# Editing a minibinder against the peptidase HycI

The target was the hydrogenase maturation peptidase HycI from Candidatus Bathyarchaeota archaeon.

Target sequence: MLMRCLSDWLRNYRRLVILGIGNPMRGDDRVGVEIVTLLRGRVPDKVKIIDCQTVPENFIGEIRRFSPSHVLMIDAAHFGGYPGEARLIKPEMISGISISTHNVPLSVLAEVIEKTVGAEVMLLAIQPRRIGFEEEMSVEARRSARKIAGVLLEVLSDEDI

Starting binder sequence: MELEIKVFKEAFERLLKKAPKSERKKLRKRFKKLLKKFKKKGGGISDLFKLYRYFYKKIFKNQ

The predicted pose of the binder on its target:
Amino acid sequence: MLMRCLSDWLRNYRRLVILGIGNPMRGDDRVGVEIVTLLRGRVPDKVKIIDCQTVPENFIGEIRRFSPSHVLMIDAAHFGGYPGEARLIKPEMISGISISTHNVPLSVLAEVIEKTVGAEVMLLAIQPRRIGFEEEMSVEARRSARKIAGVLLEVLSDEDI
Amino acid sequence: MELEIKVFKEAFERLLKKAPKSERKKLRKRFKKLLKKFKKKGGGISDLFKLYRYFYKKIFKNQ
Repeated sequence: MLMRCLSDWLRNYRRLVILGIGNPMRGDDRVGVEIVTLLRGRVPDKVKIIDCQTVPENFIGEIRRFSPSHVLMIDAAHFGGYPGEARLIKPEMISGISISTHNVPLSVLAEVIEKTVGAEVMLLAIQPRRIGFEEEMSVEARRSARKIAGVLLEVLSDEDI
Repeated sequence: MELEIKVFKEAFERLLKKAPKSERKKLRKRFKKLLKKFKKKGGGISDLFKLYRYFYKKIFKNQ
């Protein structure tokens, strides 16, 4: 299901920016950063990876200079799923989701990107089990990160889409 | 910068709806004052996010 949603959304993408968002010091809140680390060096030149950590708003200039057709935000979010569950979420639905550790709501970031860069934006949200300071990633989040990275690599290398 | 400011004004109005009604007039007045200072200073997009974050924390720093 996730693979089909990503394939459908990216079917005609021209250039993609992937934003890894998270806090490496807070358990499963690092999952977005972990996923982009797994992707680095393995994506086509038309795909740009940015490790944003907790300050994605600092990269809007870099995003604009790449001139993307699509921007994918990857972050932990509490959407009522099971730990490690991943969901592709439209920007208008982001404000209904609790994103626990970032000081800027991703809904505002998505809106700024859509309106000022002109790219389509989606959130790939991963449900955390734990986000405590200096906690290790849960088994569920670590497993999900590897699965999601594999799905993304497959989607982005598929020349039939 | 005018497009970015418009986006943040709309986002602020949505944020304000989550504040107690008795505080909204005061918070809106302060937002307008700080935004005017931002415009005079010639700030960038990260300064707008900082301004928004200030009010976000203030409204959700509840009892």

All structures and outcomes below, whether gains, losses or ties, were computed rather than measured.

## 1. F49H and K57I

The starting binder served as the first reference. On its helix 3, F49 lay against target E57, I60, V104, L109 and V112, while K57 grazed target N103. With both edited, the design ranked lower. H49 reached only target E57, and I57 had no lasting contact. The smaller, more polar histidine was probably a poor match for this largely hydrophobic patch.

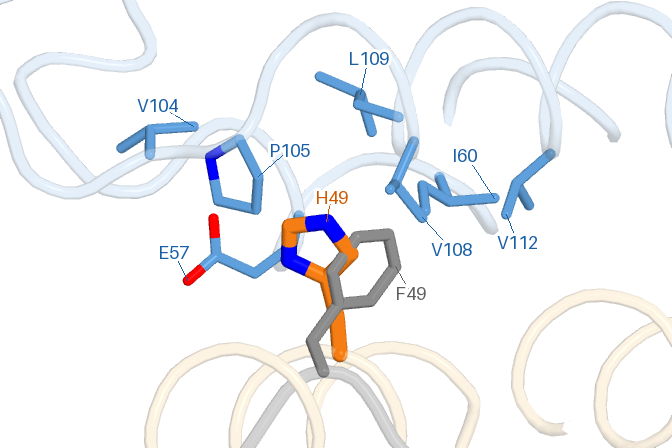
F49H beside target E57, I60, V104, L109 and V112, with the old side chain in gray, the new in orange and target residues in blue. Only one of the repeated predictions is pictured each time, with dashes for its possible hydrogen bonds; the description keeps to bonds found in a majority of the models.

## 2. R14N and Y56H

Binder R14, on helix 1, formed a salt bridge with target E111, and Y56, on helix 3, rested on P105 in a target loop. Predicted affinity decreased. N14 lost touch with the target, H56 met target N103 instead of P105, and the salt bridge from binder E10 to target K115 disappeared. Lost charge pairing and lost proline contact may both have contributed.

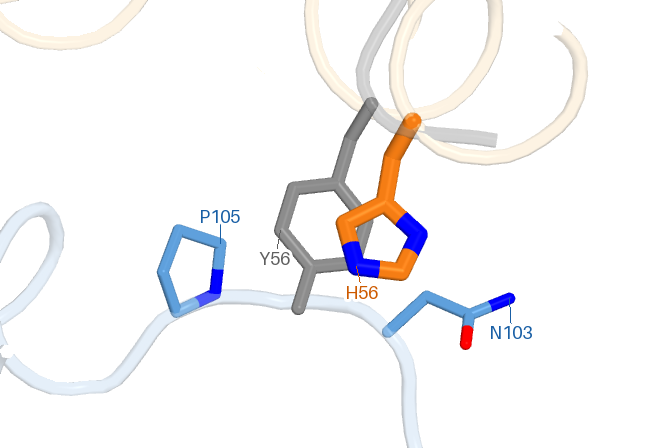
Y56H with target N103 and P105.

## 3. E4D and A11M

On helix 1, binder E4 paired with target R64 and touched T116, while A11 contacted target V108. Predicted binding was essentially unchanged, and the reference stayed. D4 kept the salt bridge but not the threonine contact, and M11 spread across target V108, E111 and V112. Small gains and losses may have cancelled.

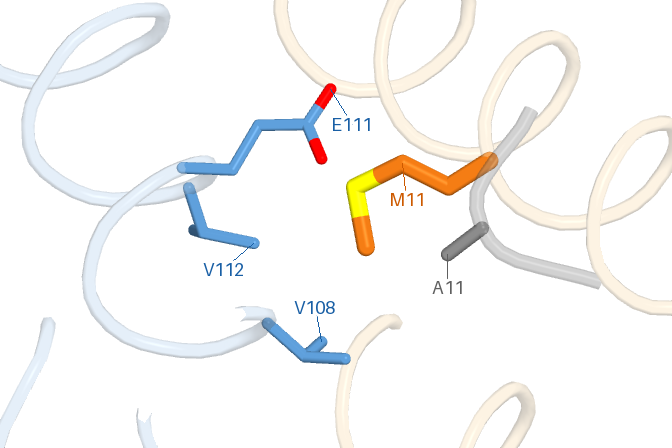
A11M with target V108, E111 and V112.

## 4. F8W and Y56Q

Binder F8, on helix 1, sat against V108 and V112 of a target helix, and Y56 covered target P105. The design scored far below the reference. It could not be placed reliably on the target, leaving no new contacts to interpret. Tryptophan may have been too bulky beside the valines, although removing the ring at position 56 could also have mattered.

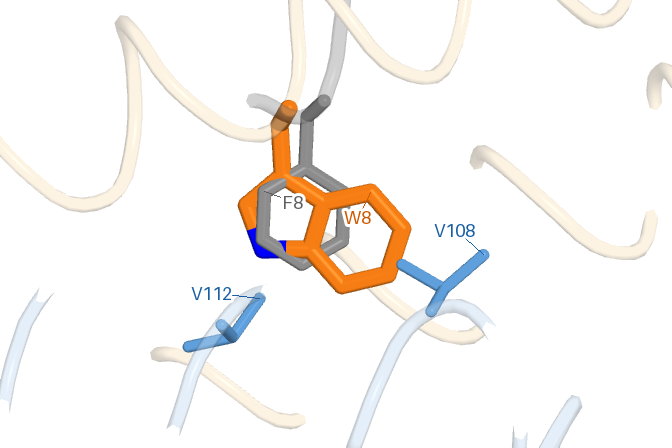
F8W with target V108 and V112.

## 5. E4V and R53K

Both edited residues made salt bridges: binder E4 with target R64, and R53, on helix 3, with target E57. This design ranked about level with the reference and was not kept. V4 only brushed target T116, whereas K53 preserved its bridge and added contact with target N103 and V104. Either the bridge to R64 was dispensable, or the lysine made up for it.

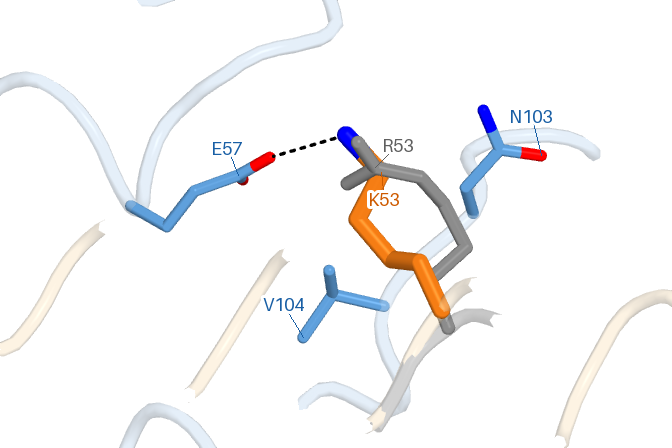
R53K with target E57, N103 and V104.

## 6. E4L and R14N

These edits removed the helix 1 charges that paired with target R64 and E111. The modelled interaction got weaker. The binder shifted, bringing L4 onto target V112 and leaving N14 without a partner, and binder E10 parted from target K115. The salt bridges plausibly helped to position the helix.

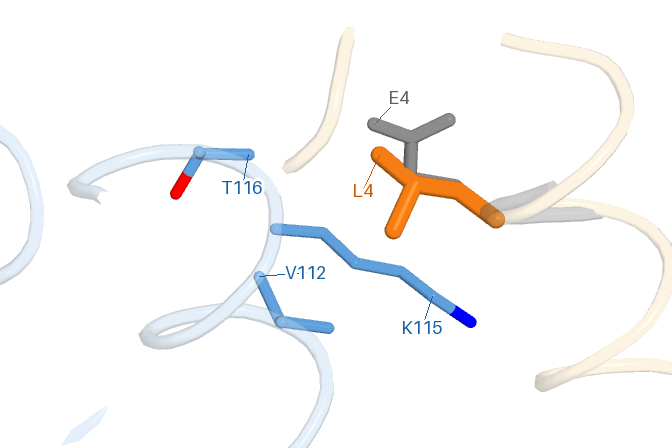
E4L with target V112, K115 and T116, the old binder overlaid on the new pose.

## 7. L3Q and F8R

Near the start of helix 1, binder L3 touched target T116, while F8 covered target V108 and V112. Predicted affinity decreased sharply, and no dependable binding arrangement emerged. Placing a charged arginine against hydrophobic valines was a likely cause, though its effect could not be separated from that of L3Q.

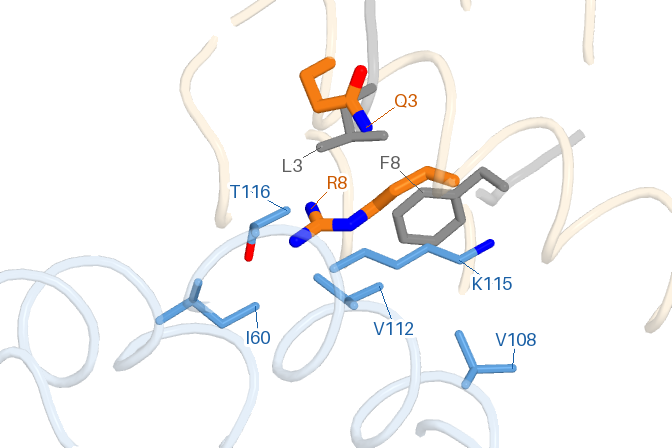
F8R and L3Q with target I60, V108, V112, K115 and T116.

## 8. L3R and F8S

Here arginine replaced the binder leucine beside target T116, and serine replaced the phenylalanine over target V108 and V112. Predicted binding was greatly reduced. The binder's position was again uncertain. Small, polar serine presumably could not cover the valines as the ring had, and R3 may have added to the cost.

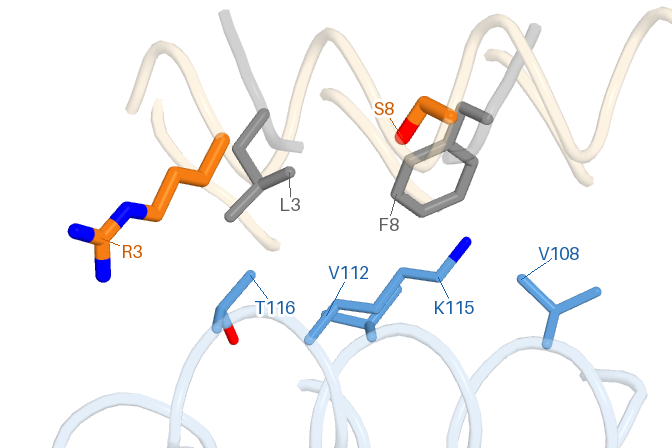
L3R and F8S with target V108, V112, K115 and T116.

## 9. A11L and K57I

Binder A11 offered only a methyl group to target V108, and K57 made glancing contact with target N103. The design ranked higher and became the reference, carrying both edits forward. L11 still touched target V108, I57 made no steady contact, and binder I45 now reached target I60. Leucine may have covered the valine more fully, but the contacts did not settle which edit helped.

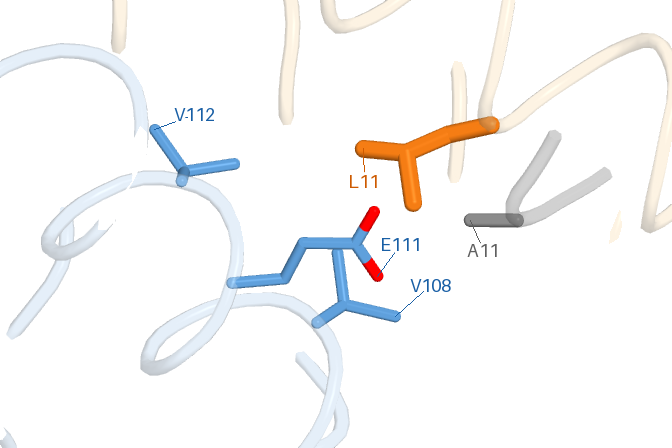
A11L with target V108, E111 and V112.

## 10. V7M and R53Y

In the new reference, binder V7 on helix 1 nestled against target V112 and K115, and R53 hydrogen-bonded to target N103. The modelled interaction got much weaker, with no trustworthy placement of the binder. Methionine may have crowded the facing helices, or a rigid tyrosine may have fitted poorly beside the target loop.

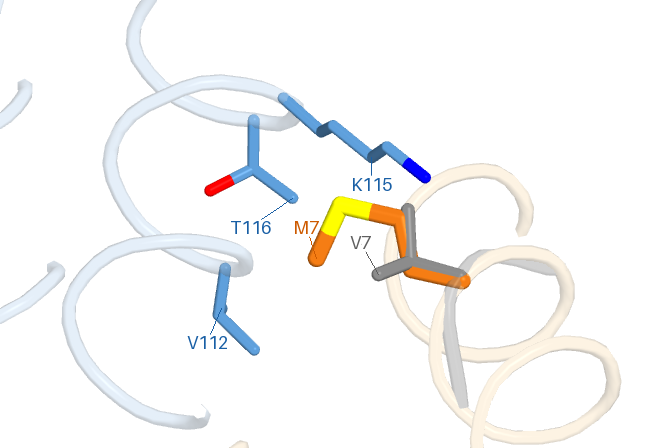
V7M with target V112, K115 and T116, the variant overlaid on the earlier design's pose.

## 11. F8Y and F49V

Binder F8 touched target V112, while F49 spanned target E57, I60, V104, V108, L109 and V112. The edited design ranked far lower. Y8 still met V112, but V49 retained only E57. Valine seemed too short to reach the hydrophobic patch, although a penalty from the new hydroxyl at position 8 remained possible.

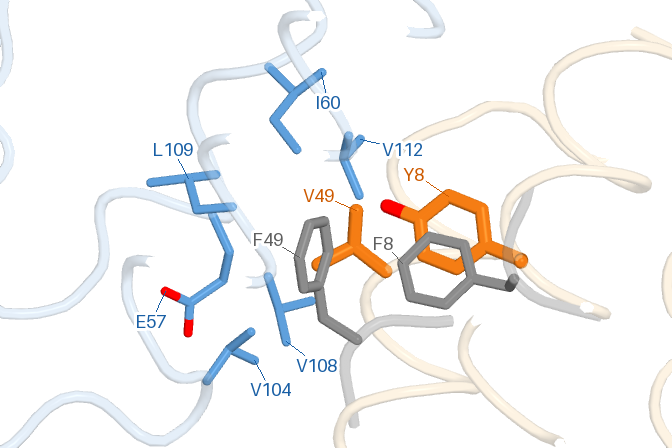
F49V and F8Y with target E57, I60, V104, V108, L109 and V112.

## 12. F49Y and K58Y

Binder F49 occupied that same patch, whereas K58, further along helix 3, had no lasting target contact. Predicted affinity increased, and both edits entered the reference. Y49 lay against target E57, V104, L109 and V112, while Y58 stayed unengaged. Binder S46 gained a hydrogen bond to the backbone of target E57, and binder Y52 and Y56 both reached target V104. Helix 3 may have seated better, though neither edit was tested alone.

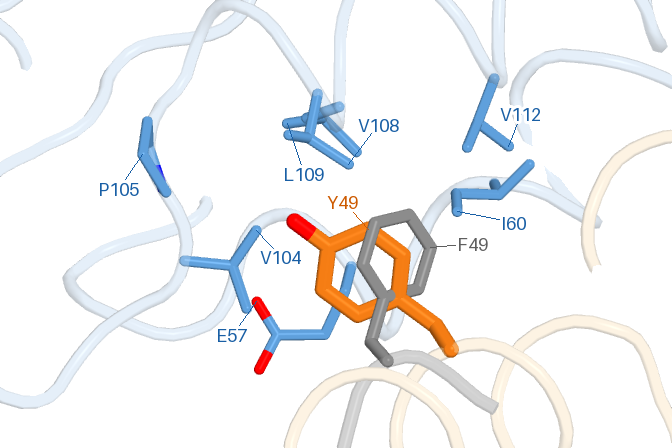
F49Y with target E57, I60, V104, L109 and V112.

## 13. Y49V and Y56L

Two binder rings were replaced: Y49, over target E57, V104, L109 and V112, and Y56, along target N103, V104 and P105. Predicted binding was strongly reduced. V49 no longer reached L109 or V112, L56 held only P105, and binder Y52 lost V104. The smaller side chains apparently could not cover the same surface, despite being hydrophobic.

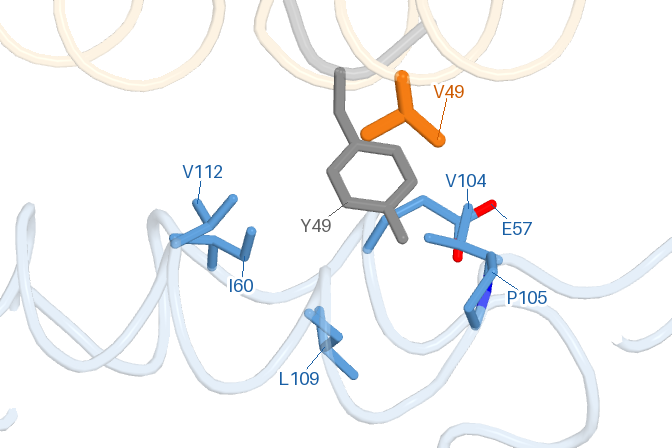
Y49V with target E57, V104, L109 and V112.

## 14. F8V and Y49W

This design shrank binder F8, next to target V112, and enlarged Y49, on the patch around target L109. It scored far below the reference and yielded no reliable complex. Valine may have left a gap, or tryptophan may have overfilled its site; either could have been enough.

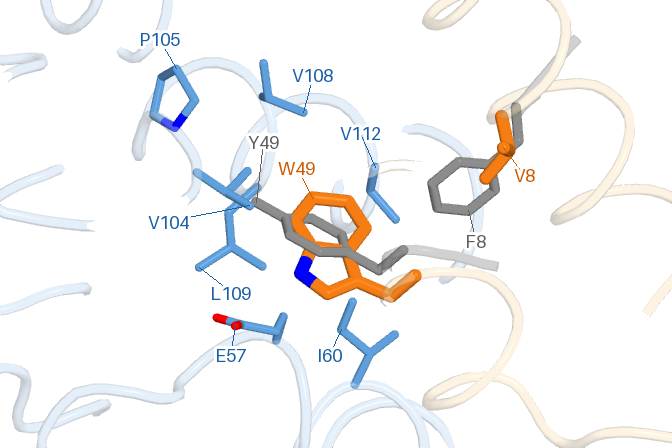
Y49W and F8V with target E57, I60, V104, V108, L109 and V112.

## 15. E4K and Y49Q

Binder E4 bridged to target R64 and touched T116, and Y49 contacted target E57, V104, L109 and V112. A large decrease in predicted affinity followed, and the binding geometry was unresolved. Lysine could have repelled R64, while glutamine probably gave up the hydrophobic coverage of the ring.

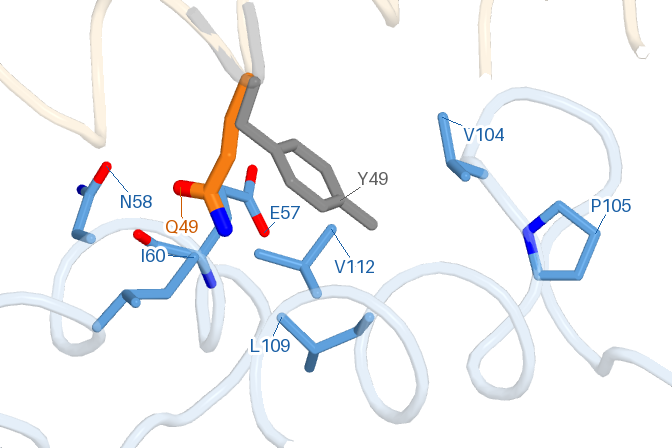
Y49Q with target E57, V104, L109 and V112, the variant overlaid on the earlier design's pose.

## 16. S46L and Q63R

Binder S46, on helix 3, hydrogen-bonded to the backbone of target E57, while Q63, in the terminal loop, had no steady partner. Predicted binding was about the same, so neither edit was retained. L46 leaned against target E57 and N58, and R63 remained free. The added packing may have roughly repaid the lost hydrogen bond.

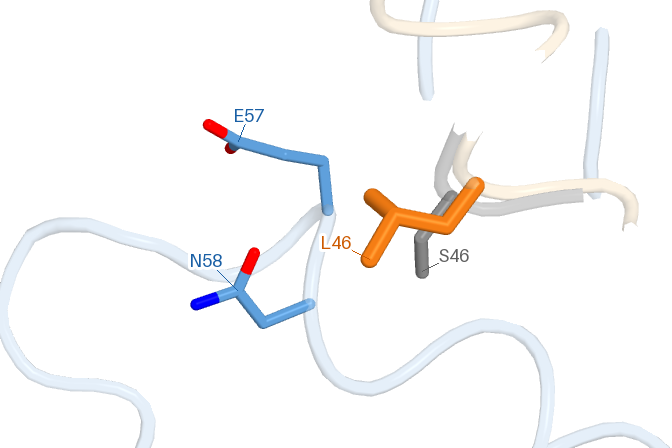
S46L with target E57 and N58.

## 17. I45L and Y56R

Toward opposite ends of helix 3, binder I45 touched target I60 and T116, and Y56 lined target N103, V104 and P105. The modelled interaction became far weaker. L45 met target E57 instead, and R56 found no stable contact. Binder S46 also lost its hydrogen bond, and Y49 left target L109 and V112, suggesting that one or both edits unseated the helix.

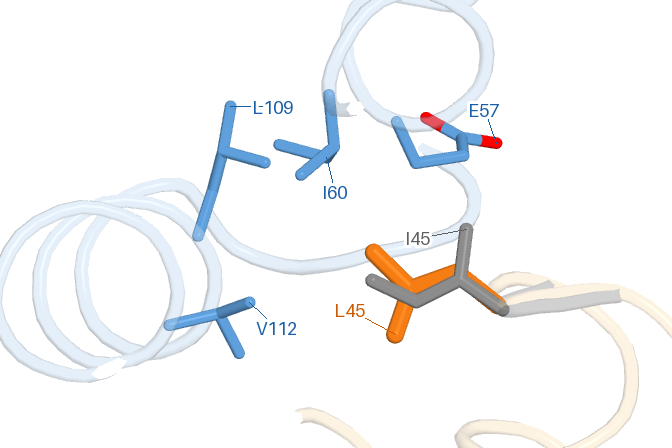
I45L with target E57, I60, L109 and V112, the old binder overlaid on the new pose.

## 18. S46L and R53K

Both binder residues engaged target E57: S46 through a hydrogen bond to its backbone, and R53, which also touched target V104, through a salt bridge. The design scored above the reference and replaced it. L46 rested against target E57 and N58, while K53 kept the V104 contact without the bridge. Each edit had earlier appeared in a neutral pair, so the benefit may have depended on their combination or surroundings. The contacts alone did not explain it.

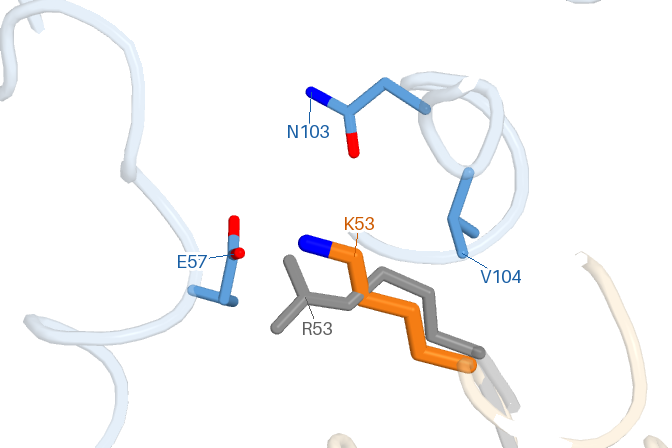
R53K with target E57, N103 and V104.

## The final design and what the predictions favor

Design 18 was the best overall and ranked far above the starting binder. It carried A11L, S46L, F49Y, R53K, K57I and K58Y, and its interface was predicted with confidence.

Final binder sequence: MELEIKVFKELFERLLKKAPKSERKKLRKRFKKLLKKFKKKGGGILDLYKLYKYFYIYIFKNQ

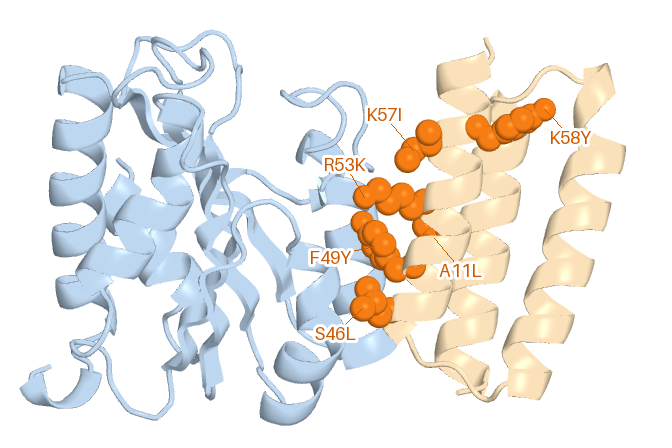
The whole final complex, with the target in pale blue, the binder in pale orange and side chains that differ from the start as orange spheres.

The predictions favored a hydrophobic face built from binder helices 1 and 3. Because edits came in pairs, the preferences at single positions are inferences. Position 49 suited tyrosine or phenylalanine, reaching target V104 and L109, and position 8 suited phenylalanine against target V112. Binder Y52 and Y56 covered the target loop around V104. Aliphatic residues completed the face: V7 by target K115 and T116, L11 on target V108, I45 on target I60, and L46 on target E57 and N58, the last favored when accompanied by binder K53.

Along helix 1, binder E4, E10 and R14 paired with target R64, K115 and E111, respectively. Position 4 tolerated aspartate or valine, whereas both designs lacking R14 ranked lower.

The predictions argued most consistently against replacing F8 or Y56 and against putting a small, strongly polar or oversized side chain at position 49. Even conservative edits such as F8Y and I45L appeared in designs with large predicted losses, which suggests that this target calls for the proper side-chain shape as well as hydrophobicity.